# Fitting a helical minibinder to a GNAT acetyltransferase

How can a binder cover a greasy patch while also satisfying the polar groups around it? This site on a Streptomyces GNAT family N-acetyltransferase poses that problem, with aromatic and aliphatic side chains lying among charged residues and exposed backbone.

The target sequence is: MGMSVIVAAAQESDAEQIFRLQYLCFQSEAERYGNYRIEALVEPLDSVRASVGRDCVFVARLGDEVVGAVTGRVGEDGTARIGKLCVHPRLQRHGLGARLLLAVERALTTERGASLLRLHTGHRSDLNLRLYRRAGYAAVGDTTVDGVQQIVLEKAAPTGQEYAASA

The 71-residue starting binder is: STEILKKETEEALKKFISGELSHKEMKDFLKYLKKEGFSPEDFQEVGKKLGIQKNKDYNLALKMYMAIYGQ

This is the structural model for those sequences.
Amino acid sequence: MGMSVIVAAAQESDAEQIFRLQYLCFQSEAERYGNYRIEALVEPLDSVRASVGRDCVFVARLGDEVVGAVTGRVGEDGTARIGKLCVHPRLQRHGLGARLLLAVERALTTERGASLLRLHTGHRSDLNLRLYRRAGYAAVGDTTVDGVQQIVLEKAAPTGQEYAASA
Amino acid sequence: STEILKKETEEALKKFISGELSHKEMKDFLKYLKKEGFSPEDFQEVGKKLGIQKNKDYNLALKMYMAIYGQ
């Protein structure tokens, strides 16, 4: 890898590339679980645009190409829900997922006031489970999303002191 | 022509939404469209004509085509 990947807050102009990336990143999950109706595969482009303007959305860029994305949103209960984490298949296993996750966590906790971070993933999604556990998330239960059983994982929002120590 | 390809796309989308066309068959059709030079913009015009812009299967097909077209 000779080129540098930059993680940054998404801009509206990234929406088409995010929309396209969703197919590239989630088609194998759809095949694994027999379900092509998961939100990231079926949401309209206008939904992706609205999310960039409303939610905490971060992208990974290699030059002008969006090669990763993640979305987070804080609910009324102070719980941030993180989802749609994806990294282009050719760039997986280079730490970009962890970088995206950290970036969205910082924004959710320091800018949006989240007290609890929550996400879910399929129980056969081994790479995601390893990533989340390494990032300090712990399994707290199960849920069903779009007909697929998912593991729910949570982490208490890191303190400002913790973020300063890791900078 | 573009108008013929638009009619073919209408029929493929209707079959995909109804379940008559599998994911693989739709993918093969979209590769055919790319070879014929049918743009994602032309594809979106068909979706608009049919009034299906919010349909889940349509948006899956559109994402798939944009990914294929950019290859």

All structures and outcomes here are computed predictions, untested by experiment.

At the start, binder helix 4 lays L60, L62, M64, M66 and A67 across a surface that includes target F19, Y23, L24, Y36 and L41. Binder H23 and K63 add hydrogen bonds, and D57 forms a salt bridge. Each candidate is made from the best design so far, called the reference, and replaces it only by improving on it.

## 1. H23N+K56Y+K63L

What happens when a helix 2 histidine and two helix 4 lysines change together? Computed binding falls steeply. In the reference, binder H23 hydrogen-bonds to target Y23, binder K56 lies against target R37 and V42, and binder K63 hydrogen-bonds to target Q22 and the backbone of A40 and E43. The candidate cannot be placed reliably, and no single mutation can take the blame.

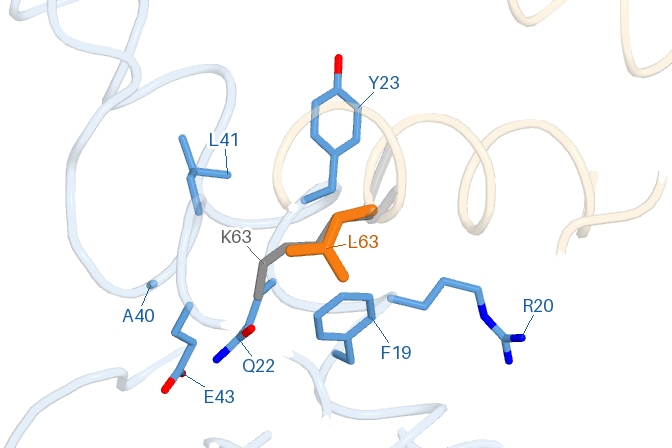
K63L is overlaid on the earlier pose near target F19, Q22, A40 and E43, with the old side chain gray, the new one orange and the target blue. The close-ups each come from a single predicted structure, whose polar contacts are dashed; the text follows the consensus of the predictions, so the two can differ.

## 2. E11K

Does reversing a charge on helix 1 matter? The swap is predicted to be tolerated, without benefit. Neither glutamate nor lysine keeps in contact with the target.

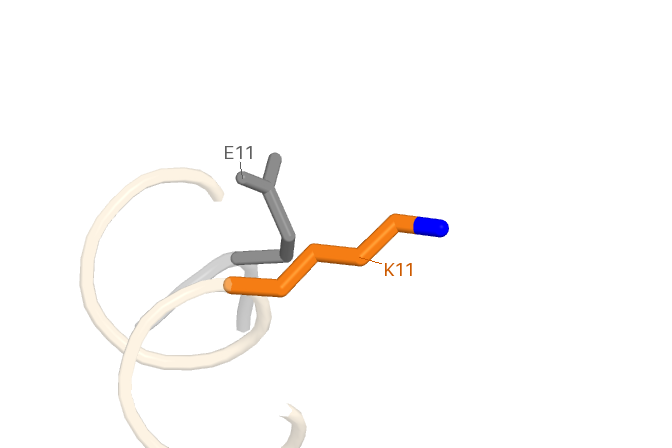
E11K is shown with no target residue close enough to draw.

## 3. D57H

Can histidine stand in for aspartate on helix 4? Computed binding goes down. Binder D57 pairs with target R37, whereas the mostly neutral histidine finds no lasting partner. The hydrogen bond from binder H23 to target Y23 also disappears, and both losses probably contribute.

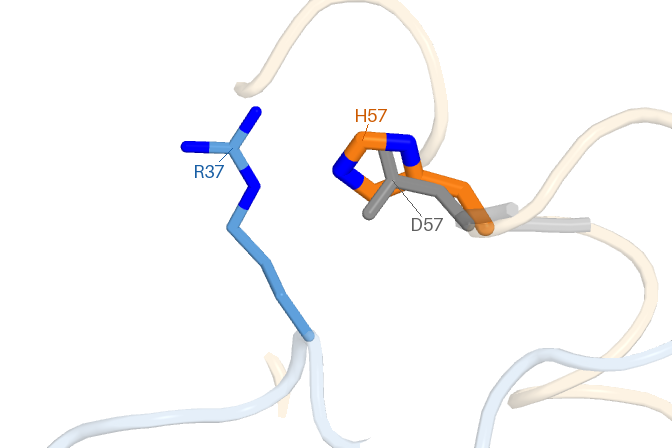
D57H is shown beside target R37.

## 4. L30N

What if a helix 2 leucine becomes a polar asparagine? Computed binding goes up, and this candidate becomes the reference. Neither residue steadily touches the target, and binder M66 loses contact with target R20, so the contacts do not explain the gain.

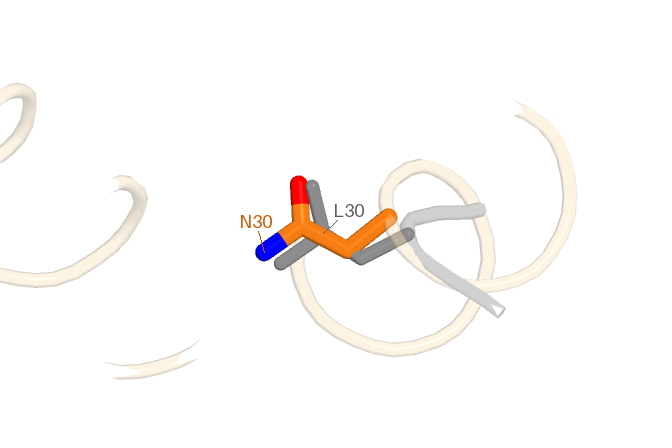
L30N appears without any nearby target residue.

## 5. I68M

Would flexible methionine serve helix 4 better than branched isoleucine? Computed binding stays level. Binder I68 only grazes target Y23, and methionine gives up that marginal contact at no apparent cost.

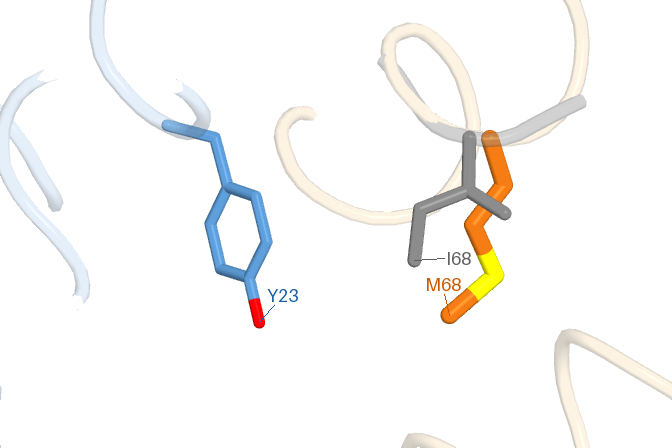
I68M is shown with target Y23.

## 6. Q71S

How does a shorter residue fare at the binder's tail? It is predicted to be neutral. Binder Q71 brushes target R20, while S71 hydrogen-bonds to it through the backbone. A bond at a potentially mobile chain end may be worth little.

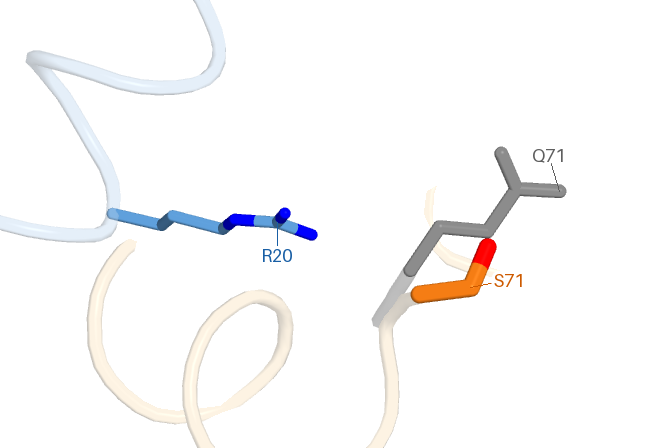
Q71S is shown beside target R20.

## 7. A67R

What does arginine do in place of a helix 4 alanine? It is predicted to be severely damaging. Binder A67 nestles against target R20, Y23 and L24, and the candidate has no dependable docking position. A long, positive side chain probably crowds this spot and may repel R20.

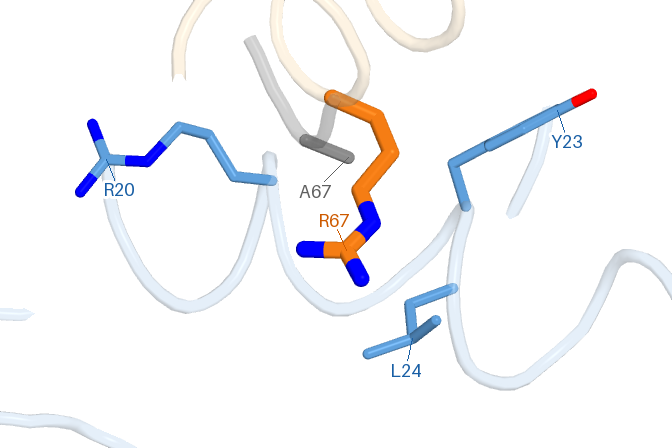
A67R is shown among target R20, Y23 and L24.

## 8. K56I

Can isoleucine replace the lysine at position 56 of helix 4? Computed binding drops sharply. Binder K56 rests on target V42, which might seem to invite a hydrophobic residue, yet the modelled complex becomes uncertain. Lysine's reach, charge or greater preference for helices could matter.

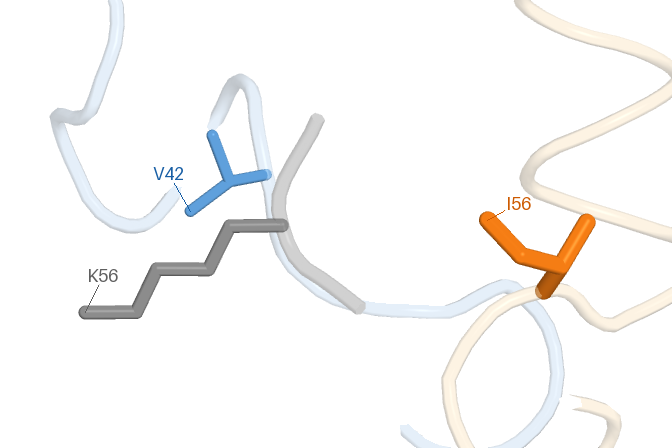
K56I is overlaid on the earlier pose beside target V42.

## 9. K63L

How does K63L behave on its own? Computed binding goes far down. Binder K63 runs its carbon chain along target F19, Y23 and L41 while hydrogen-bonding to Q22 and the A40 and E43 backbone. Leucine's side chain cannot donate those bonds, which plausibly explains why no convincing complex emerges.

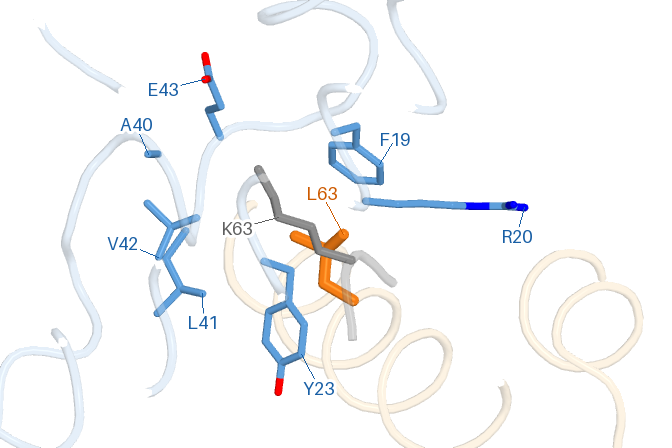
K63L is shown with target residues including F19, Y23, A40, L41 and E43.

## 10. N59W

What comes of putting a bulky tryptophan on helix 4? It is predicted to be advantageous, and joins L30N in the reference. Binder W59 keeps asparagine's contacts with target V42, E43 and P44 and also reaches F19. The broad ring may help by covering more nonpolar surface, as may a new hydrogen bond from binder K27 to target Q27.

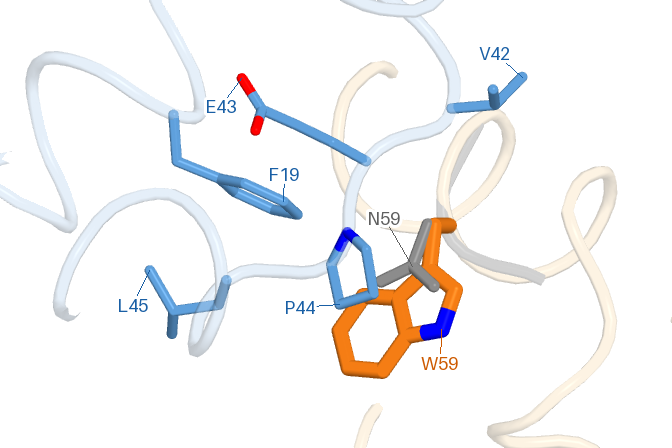
N59W is shown with target F19, V42, E43, P44 and L45.

## 11. Q44E

Does turning an amide into an acid on helix 3 make a difference? Computed binding plunges. Binder Q44 has no regular partner on the target, yet the candidate lacks a trustworthy placement. The contacts leave this unexplained.

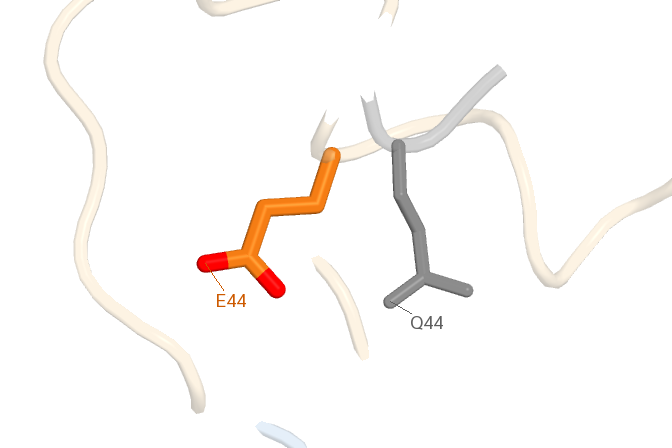
Q44E is overlaid on the earlier pose, with no target residue in range.

## 12. Q53E

What about the same exchange in a binder loop? Here it is predicted to be tolerated, and the reference stands. Neither residue engages the target consistently.

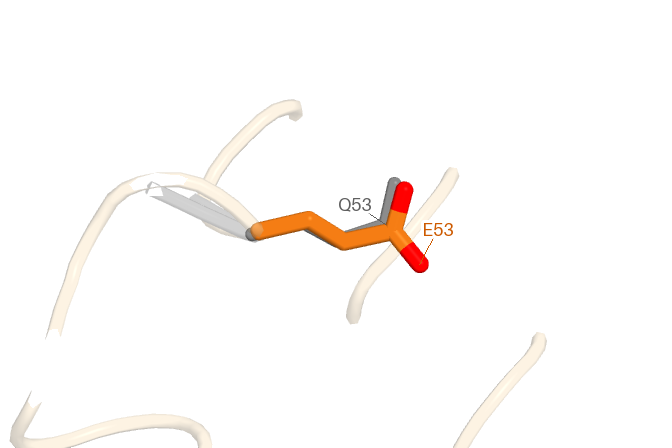
Q53E is shown with no target residue near enough to include.

## 13. N30L

Can position 30 return to leucine now that W59 is present? The reversal is predicted to be highly damaging, so N30 stays. Again, neither residue holds a target contact. Both comparisons favor asparagine, perhaps through an effect on how the binder's helices sit together.

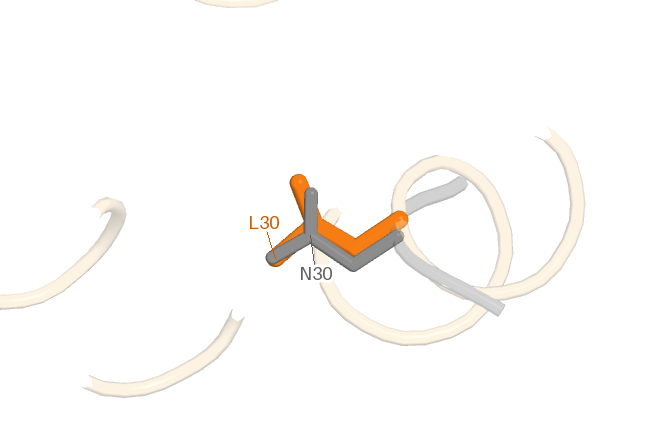
N30L appears with no target residue within drawing distance.

## 14. K63M

Could methionine, long and unbranched, imitate lysine at position 63? Computed binding falls heavily, and the binder's placement becomes unclear. Methionine could in principle lie along target F19, Y23 and L41, but it cannot donate lysine's hydrogen bonds to Q22, A40 and E43. Shape alone seems insufficient.

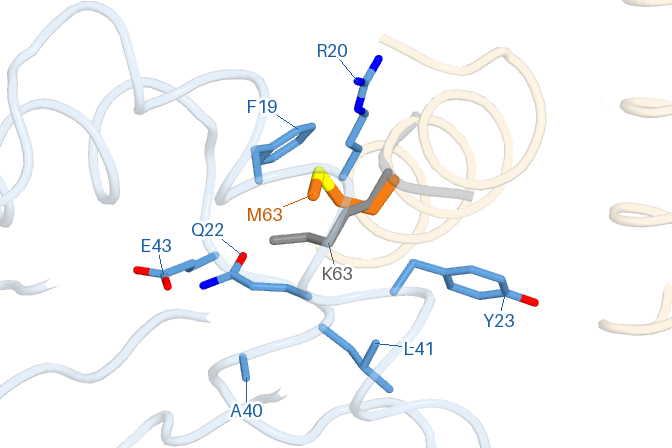
K63M is overlaid on the earlier pose near target F19, Q22, Y23, A40 and E43.

## 15. K63P

And how does proline fare there? It too is predicted to be very damaging, leaving no reliable bound arrangement. Like leucine and methionine, it lacks the amino tip that bonds to the target, and it may also distort helix 4.

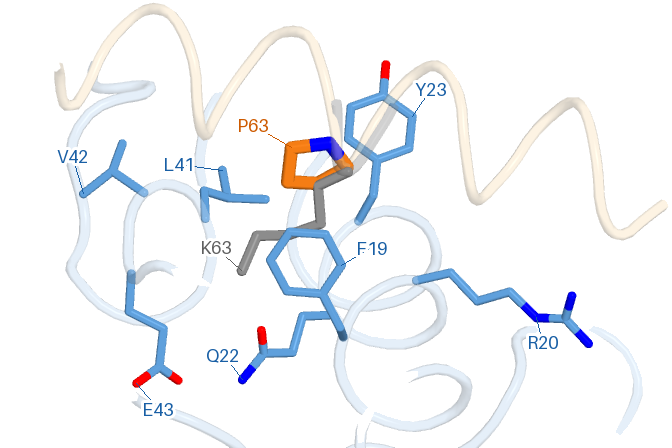
K63P is overlaid on the earlier pose near target F19, Q22, Y23, L41 and E43.

## 16. T2V

Does trading a hydroxyl for a methyl at the start of helix 1 change anything? Computed binding is essentially unmoved, consistent with neither threonine nor valine maintaining a target contact.

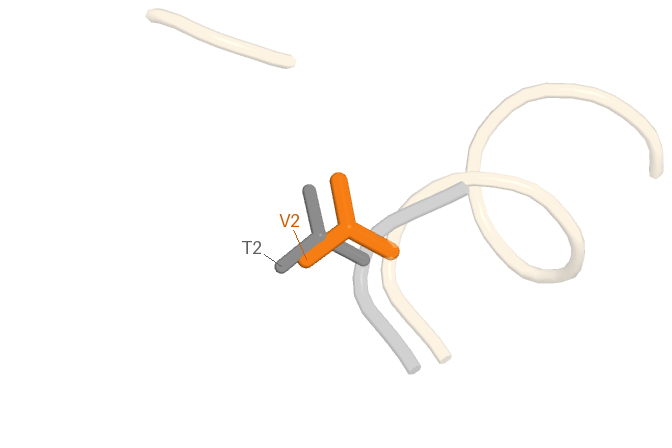
T2V is shown without neighboring target residues.

## 17. Q53E+W59N+G70Y

What results from combining the loop glutamate, a return to asparagine at 59 and a tyrosine at the end of helix 4? Computed binding rises, making this the reference. Binder Y70 leans on target R20, where glycine has no stable contact, and binder M66 regains its contact with R20. Binder E53 just skims target P44, while binder N59 keeps target V42, E43 and P44 but loses F19. An aromatic ring against arginine is a plausible source of the gain, but no candidate tests G70Y alone.

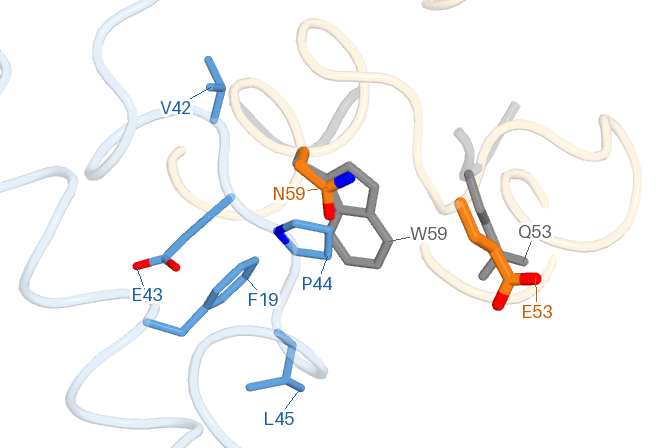
W59N and Q53E are shown with target F19, V42, E43, P44 and L45.

## The resulting design

The best design is candidate 17, which differs from the start by L30N+Q53E+G70Y. Its computed binding is far above the starting binder's, and its interface is predicted with confidence.

Its sequence is: STEILKKETEEALKKFISGELSHKEMKDFNKYLKKEGFSPEDFQEVGKKLGIEKNKDYNLALKMYMAIYYQ

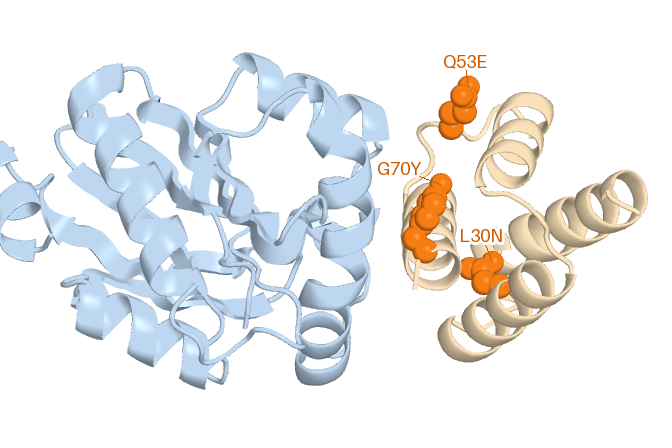
The whole final complex is shown with the target pale blue, the binder pale orange and side chains that differ from the start as orange spheres.

## What this target wants

The predictions favor a helix that presents hydrophobic L60, L62, M64 and M66 to the surface around target F19, Y23, Y36 and L41, although no candidate varies those binder positions. Among them, position 63 calls for lysine, whose carbon chain packs while its tip bonds to target Q22 and the nearby loop backbone. Small alanine suits binder position 67.

Around the edge, the predictions favor binder K56 against target V42 and binder D57 paired with target R37. Binder H23, never mutated alone, hydrogen-bonds to target Y23. Binder position 59 accommodates asparagine or tryptophan, and Y70 against target R20 belongs to the best combination. Away from the interface, asparagine is preferred to leucine at binder position 30.

The predictions argue against nonpolar replacements at 63, arginine at 67, isoleucine at 56, histidine at 57 and, for reasons the contacts do not reveal, glutamate at binder position 44.